The target is the ORF6N domain-containing protein from Paenibacillus.

Target sequence: MNQLKAIEKKDQRVLTTSQVATHFGTDTKSISYNFNYNKQRFTEEKHYFVLSGEERKEFLFNNREIHDSSKHAKTIYLWTKKGVFLLAKSINTDKAWEAYESLVDDYFDKVERLQNMNVPTTVPTTIEGILELAVLNMKDLRQELNQVQKDNRRLQLVVDNEIWLTENQKAEIQESVNARVGFLMKKGYEAHFQSIYRALKSHFSVPKYDKIKRSDFELALDLIHGWYPKKKEEAN

Starting binder sequence: MDIYERVARMSNSQFLDLLARGMGAAARQILRAGGSLGRRNRRFYRREGKEILRLERRILRERERERERERQ

Co-folded model of the target and the binder:
Amino acid sequence: MNQLKAIEKKDQRVLTTSQVATHFGTDTKSISYNFNYNKQRFTEEKHYFVLSGEERKEFLFNNREIHDSSKHAKTIYLWTKKGVFLLAKSINTDKAWEAYESLVDDYFDKVERLQNMNVPTTVPTTIEGILELAVLNMKDLRQELNQVQKDNRRLQLVVDNEIWLTENQKAEIQESVNARVGFLMKKGYEAHFQSIYRALKSHFSVPKYDKIKRSDFELALDLIHGWYPKKKEEAN
Amino acid sequence: MDIYERVARMSNSQFLDLLARGMGAAARQILRAGGSLGRRNRRFYRREGKEILRLERRILRERERERERERQ
Repeated sequence: MNQLKAIEKKDQRVLTTSQVATHFGTDTKSISYNFNYNKQRFTEEKHYFVLSGEERKEFLFNNREIHDSSKHAKTIYLWTKKGVFLLAKSINTDKAWEAYESLVDDYFDKVERLQNMNVPTTVPTTIEGILELAVLNMKDLRQELNQVQKDNRRLQLVVDNEIWLTENQKAEIQESVNARVGFLMKKGYEAHFQSIYRALKSHFSVPKYDKIKRSDFELALDLIHGWYPKKKEEAN
Repeated sequence: MDIYERVARMSNSQFLDLLARGMGAAARQILRAGGSLGRRNRRFYRREGKEILRLERRILRERERERERERQ
């Protein structure tokens, strides 16, 4: 349907103030206020181009499809990518902005020197490209994190299913069996430690109770606490 | 969502963090590309990659200043 037309000035893609406002979901008045309030931060040809007189007339003639209230103004502003990013950031201090621009310019100078050595490179040459590379790198790191989490879950399953009772858990099992036998004998049952240990071994299919898995520890306690002899035999 | 909308929604410290991450990734690409070159070109790529890592560190220092401002 209606899409932003690509406009070029000195081999750079540029946007009108209206197109910038559309990108930001705001109006042209807000863009103009930001620019005028921070005008000292903007540099012509670096952040914007100003068209007046014949250049303005040629632009309007060649770009008649652009519906823009600037048709009535004496000048038209065209914003470079650097200018659009400057408009997007509400940075209120000149020193902070100069530091950001200086560091970005230093980066571009270094990358340009590499390209002048006629060596292929995929290294970004625009602020846009730098930011997009950062996003891509973060996606790769997220994929690596997901793999580490999967490995950790797998290792936890091995611990839960292959590692036997701790020494403390063994002691608790022994204490619970002794307590159960004592309780049952007070109630008149003929109860033996070995009968409970036999039930544990049978239930968990292990050769000795100390080979019960750690993940089965609570279930083992439940079995002990609910255990009764199968025969109703009175103690002598 | 395009990169312009992302930047408009970011705090200044978030923007600097993203910029530093991109420069770091670019530096690592430069260092890797140098590894397959002859000695002279490899040394040059190593030097330029390290210089970009220094820029990354300077941006991270500015990010910390912005984080401090954002807390106040």

Every structure and every effect on binding described here comes from computation, not from experiment.

What happens when the starting binder, our baseline, takes the swap Ile52Val in its third helix?

Prediction: The design ranks worse. Ile52 packs against the target's Tyr107 and Lys110, whereas the valine version cannot be placed reliably. Valine is one carbon shorter and may fill this spot less well.

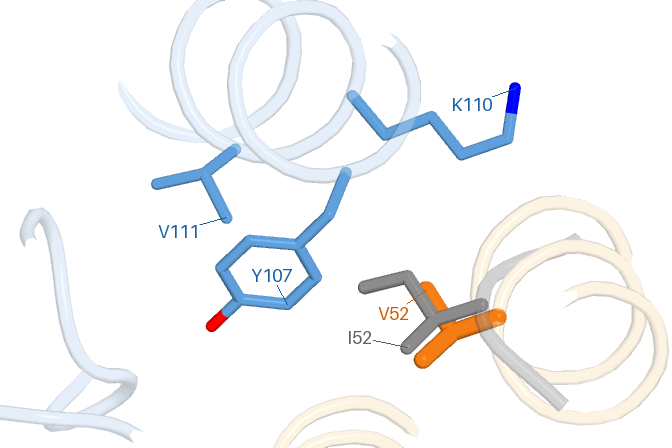
Ile52Val beside Tyr107 and Lys110, with the old side chain gray, the new one orange and target residues blue. The close-ups each come from a single predicted structure, whose polar contacts are dashed; only those that persist from model to model count as bonds in the text.

How do Ala8Tyr in the first helix and Leu18Phe in the second fare together?

Prediction: The ranking is about level, and neither is kept. Ala8 only grazes the target's Ala88, while tyrosine packs against it and Phe24. Phe18 keeps the target's Ala134 but trades Leu131 for Val135 and Met138. The rings seem to fit without a net benefit.

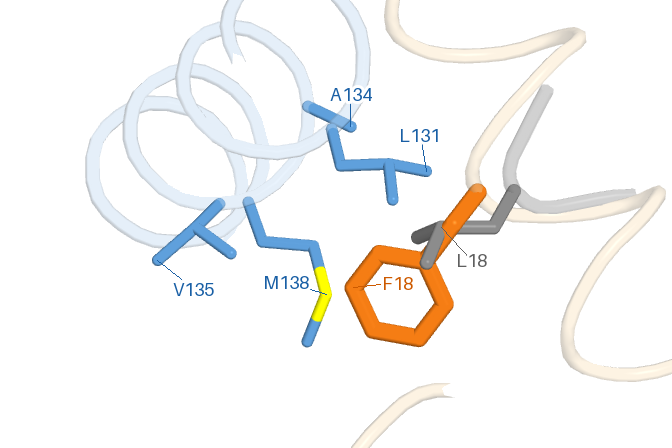
Leu18Phe with the target's Leu131, Ala134, Val135 and Met138.

What if Leu18Phe is paired with Ile52Val?

Prediction: The modelled interface deteriorates. Phe18 adds the target's Val135 and Met138 to leucine's contacts, but Val52 loses Lys110 and retains only Tyr107. Since valine also ranks lower alone, it is the likelier cause.

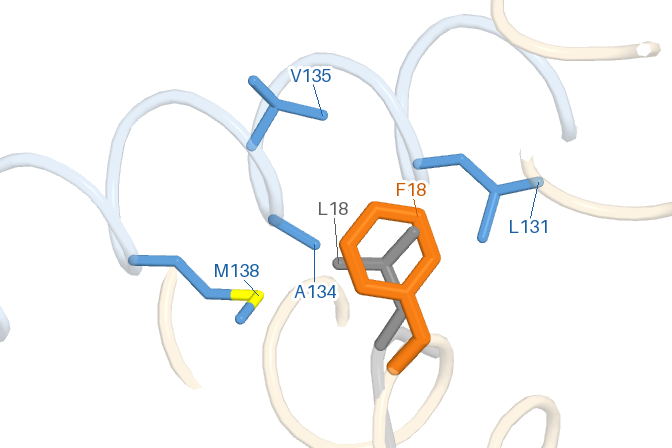
Leu18Phe near the target's Leu131, Ala134, Val135 and Met138.

What does Phe44Arg do in the third helix?

Prediction: The ranking hardly moves, and the baseline stands. Phenylalanine lies against the target's Arg113, Leu114 and Met117; arginine keeps only Met117. The binder's Tyr45 gains a hydrogen bond to the backbone of target Val119, perhaps offsetting the lost packing.

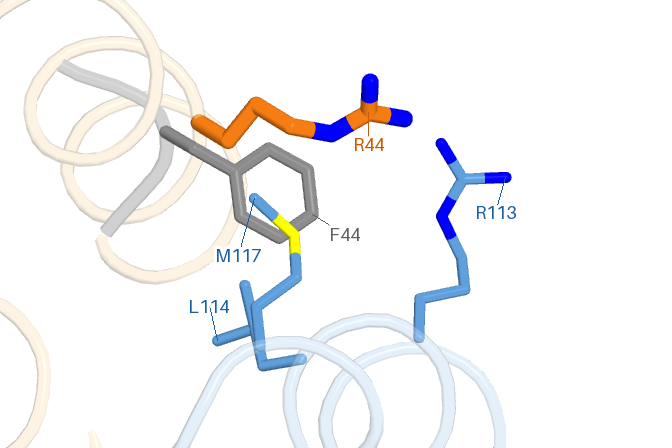
Phe44Arg beside the target's Arg113, Leu114 and Met117.

How does a design with Glu5Tyr and Leu16Asp compare?

Prediction: It ranks far lower, with no dependable binding arrangement. In the baseline, Glu5 brushes the target's His23, and Leu16 packs on Tyr100. Putting a carboxylate against that ring could be costly, though either swap may be responsible.

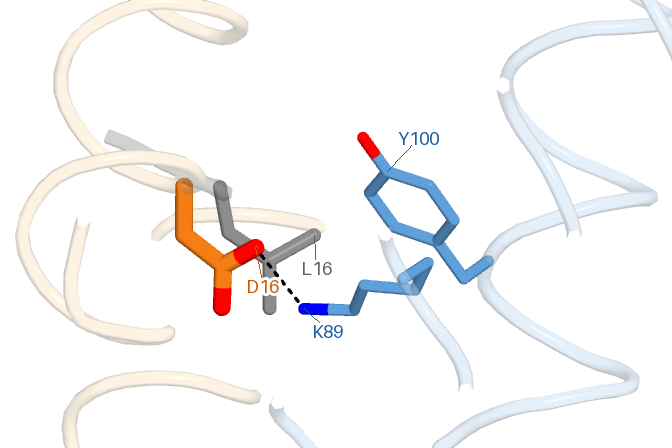
Leu16Asp with the target's Lys89 and Tyr100.

Does Glu66Gln, late in the third helix, make a difference?

Prediction: The design ranks about the same and is set aside. Glutamate skims the target's Ala96 and Tyr100, and glutamine skims Lys95 and Ala96. Charge seems to matter little at this fringe.

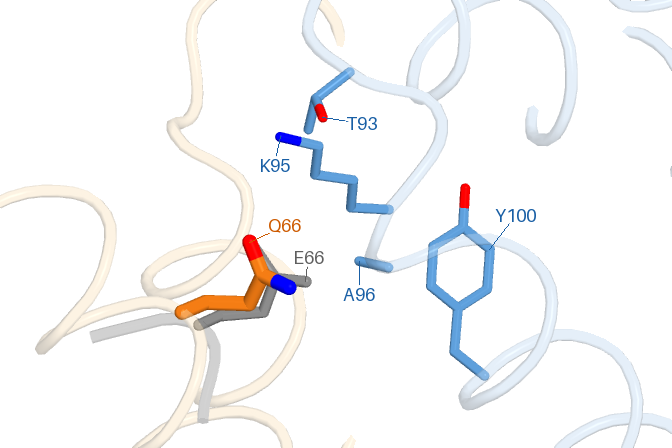
Glu66Gln near the target's Lys95, Ala96 and Tyr100.

What comes of Leu18Ile?

Prediction: The calculation disfavors it. Leucine rests on the target's Leu131 and Ala134, but with isoleucine the binder's position is uncertain. The two are the same size, so branching next to the backbone may be the difficulty.

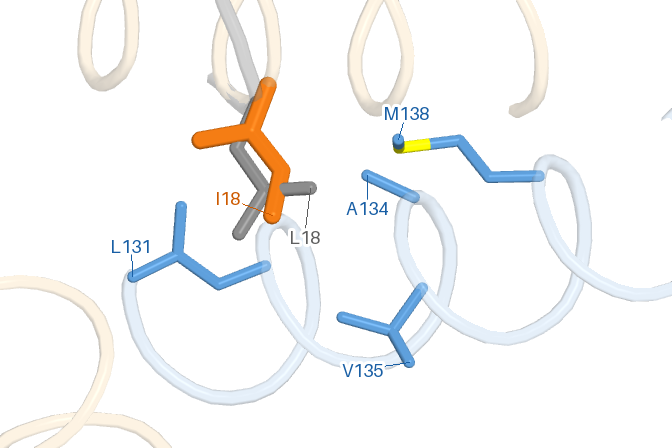
Leu18Ile facing the target's Leu131 and Ala134.

What about Leu16Phe with Leu19Arg, both in the second helix?

Prediction: Predicted affinity is much lower, and no trustworthy complex emerges. Leu16 contacts the target's Tyr100, while Leu19 sits among Val104, Ile130 and Leu131. Arginine plausibly suits that oily patch poorly, but its effect cannot be separated from the phenylalanine's.

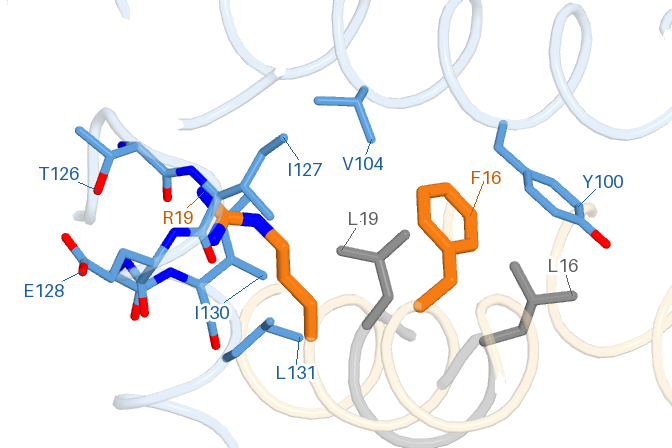
Leu19Arg and Leu16Phe, laid onto the baseline pose, with the target's Tyr100, Val104, Ile130 and Leu131.

How does Phe44Arg fare alongside Ile52Leu?

Prediction: The modelled interface improves greatly, and this pair becomes the baseline. Arg44 again keeps only the target's Met117. Leu52 holds Lys110 and exchanges Tyr107 for Leu114. Because Phe44Arg alone is neutral, leucine appears to make the difference, at least with arginine present, perhaps by reaching a hydrophobic partner farther along the target helix.

Distant contacts change too. Binder residues Asp2 and Glu5 engage the target's His23, and binder Phe15 moves from the target's Leu131 to Phe85.

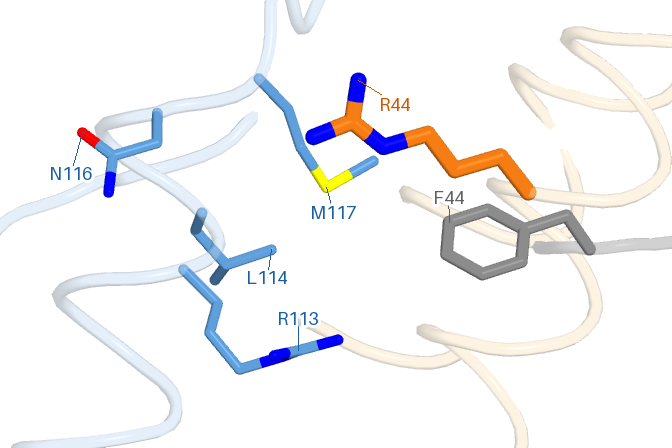
Phe44Arg with the target's Arg113, Leu114 and Met117.

What follows from Phe15Glu in the second helix together with Arg44Glu?

Prediction: The design ranks far worse and has no well-defined placement. Phe15 packs among the target's Phe85, Lys89 and Tyr100, and Arg44 against Met117. Short, charged glutamate is probably a poor substitute in such packing, though the two swaps are not tested apart.

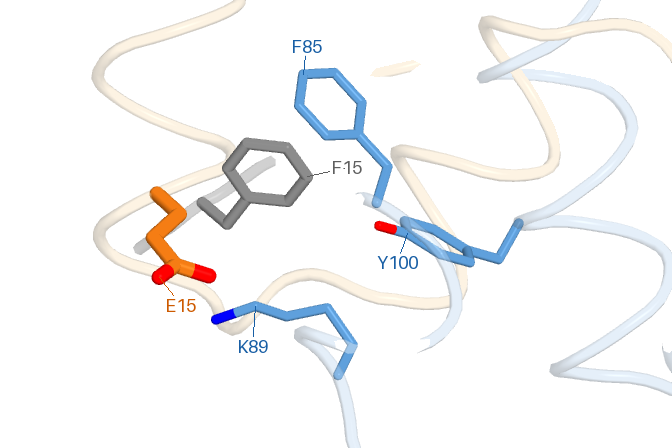
Phe15Glu, laid onto the baseline pose, amid the target's Phe85, Lys89 and Tyr100.

Where do Ile3Met in the first helix and Glu48Gln in the third leave the design?

Prediction: It is strongly disfavored, and its docking is uncertain. Ile3 lies against the target's Glu128, Leu131 and Glu132; Glu48 touches Met117 and forms a salt bridge with Arg113. Neutral glutamine cannot supply that charge pairing, and flexible methionine may pack less snugly.

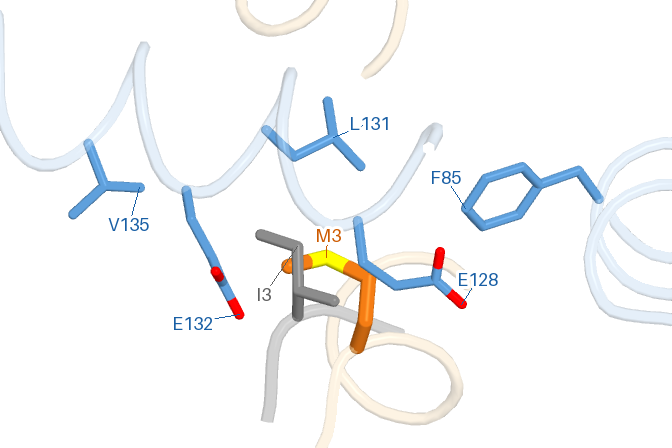
Ile3Met near the target's Glu128, Leu131 and Glu132.

What is the effect of Gly22Phe in the second helix?

Prediction: The design ranks much lower, with no convincing fit to the target. Glycine lightly touches the target's Tyr107, Ile130 and Ala134. With the backbone already so close, there is probably no room for a ring.

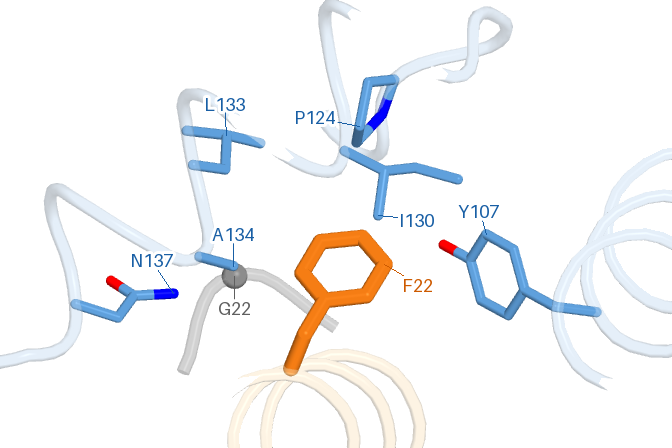
Gly22Phe among the target's Tyr107, Ile130 and Ala134.

And Val7Ile, in the first helix?

Prediction: The design ranks higher, and Ile7 joins Arg44 and Leu52 in the baseline. Both residues make a backbone hydrogen bond to the target's Lys89, but isoleucine also reaches Phe85, which valine in the preceding baseline does not. The extra carbon likely fills a small hydrophobic gap. Elsewhere, binder Leu19 gains the target's Leu131, while binder Ala25 loses Leu133.

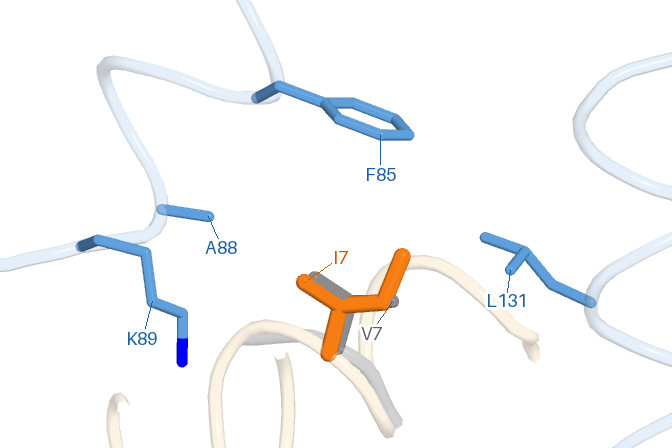
Val7Ile beside the target's Phe85, Lys89 and Leu131.

How do Arg6Leu in the first helix and Ser11Asn in the following loop compare?

Prediction: The calculation heavily disfavors the pair and cannot place the binder with confidence. Arg6 leans on the target's Val135, and Ser11 is only just in contact with Lys89. These sparse contacts do not explain so large a drop.

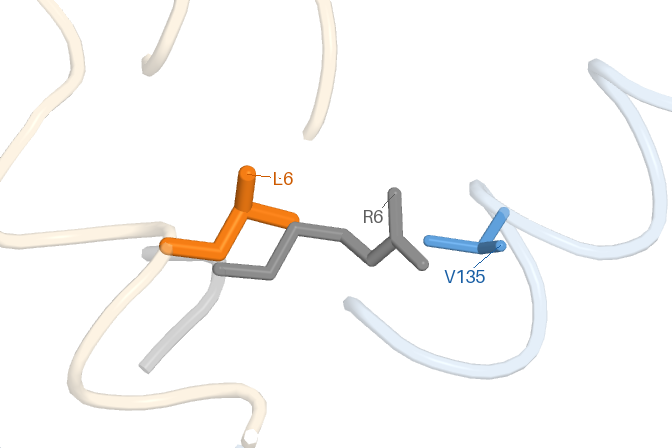
Arg6Leu next to the target's Val135.

What happens with Glu5Ala and Leu52Ile?

Prediction: The modelled interface deteriorates sharply. Ala5 merely grazes the target's Phe24, and the backbone hydrogen bond to His23 is gone. Ile52 keeps Lys110 but returns from Leu114 to Tyr107. This fits the earlier preference for leucine, although alanine may share the blame.

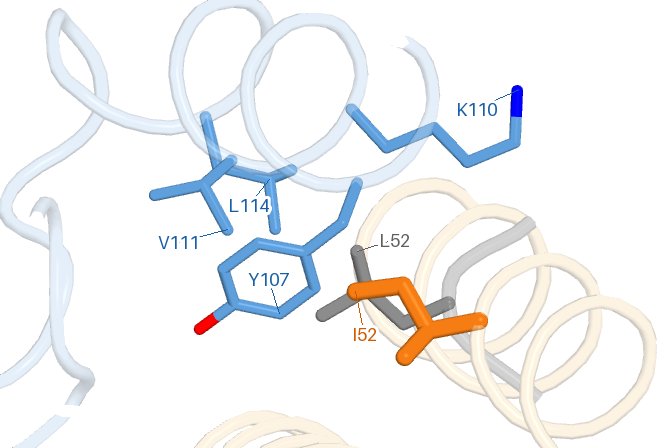
Leu52Ile with the target's Tyr107, Lys110 and Leu114.

What do Leu18Met and the third-helix swap Tyr45Phe bring?

Prediction: The design ranks far lower. Met18 keeps the target's Ala134 but gives up Leu131 and Val135 for Met138. Phe45 adds Leu114 and Val119 to tyrosine's Met117 contact. The whole binder shifts, and its Asp2 and Tyr4 stop packing on the target's His23, so the local gains may come at a cost elsewhere.

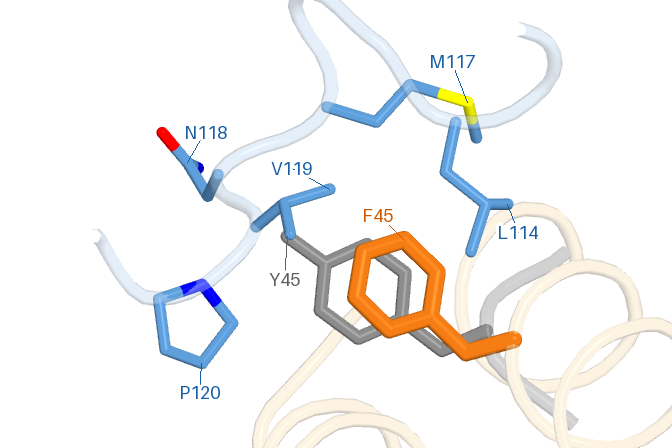
Tyr45Phe near the target's Leu114, Met117 and Val119.

How does the binder respond to Phe15Tyr with Glu48Phe?

Prediction: Predicted affinity is far lower. Tyr15 retains the target's Lys89 and Tyr100 but loses Phe85. Phe48 packs on Arg113, Leu114 and Met117 without glutamate's salt bridge. Binder Glu51 pairs with the target's Arg113 instead, evidently without making up for the changes.

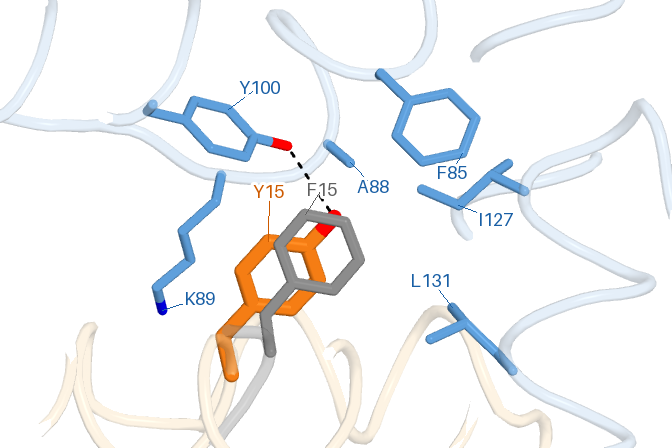
Phe15Tyr with the target's Phe85, Lys89 and Tyr100.

What if Phe15Tyr accompanies Asp2Tyr, near the binder's N-terminus?

Prediction: This design also ranks much worse, and its placement is unresolved. Asp2 hydrogen-bonds to the target's His23, an interaction tyrosine may be too long to preserve. A hydroxyl at binder position 15 may also sit poorly beside the target's Phe85, though Phe15Tyr is never tested alone.

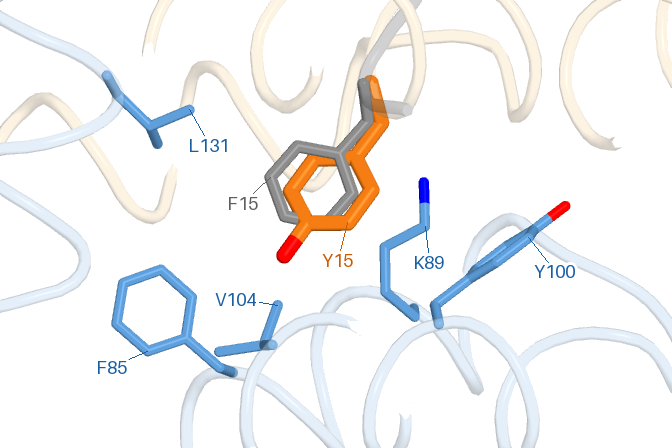
Phe15Tyr among the target's Phe85, Lys89 and Tyr100.

The best design carries Val7Ile, Phe44Arg and Ile52Leu. It ranks far better than the start, and its interface is predicted with confidence.

Final binder sequence: MDIYERIARMSNSQFLDLLARGMGAAARQILRAGGSLGRRNRRRYRREGKELLRLERRILRERERERERERQ

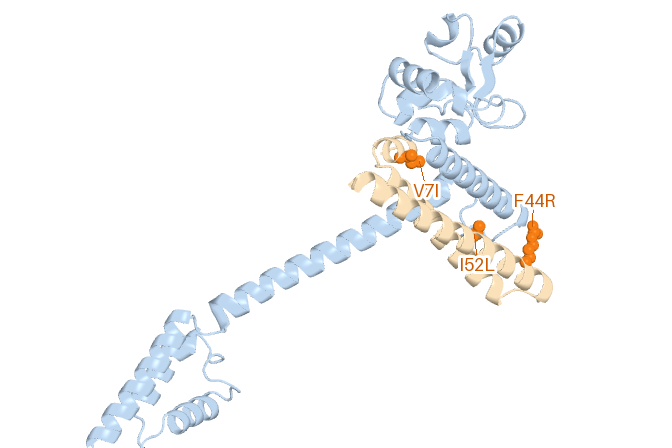
The final complex, with the target pale blue, the binder pale orange and the side chains that differ from the start as orange spheres.

For this target, the predictions favor closely fitted hydrophobic side chains. The best-supported choices are leucine at binder position 52, against the target's Lys110 and Leu114, and isoleucine at 7, against Phe85. They also favor keeping binder Phe15 among the target's Phe85, Lys89 and Tyr100, binder Leu18 and Leu19 against its Leu131, and tiny glycine at binder position 22.

Polar contacts complete the modelled interface: binder Asp2 and the Glu5 backbone meet the target's His23, and binder Glu48 pairs with its Arg113. Keeping them looks prudent, although the evidence comes from paired swaps. Binder position 44 accepts phenylalanine or arginine, and 66 accepts glutamate or glutamine.

The calculations argue against bulk at binder position 22, valine at 52 and isoleucine at 18, and less directly against charges at 15, 16 or 19 and tyrosine at 15. Added contacts are favored only when the rest of the interface still fits.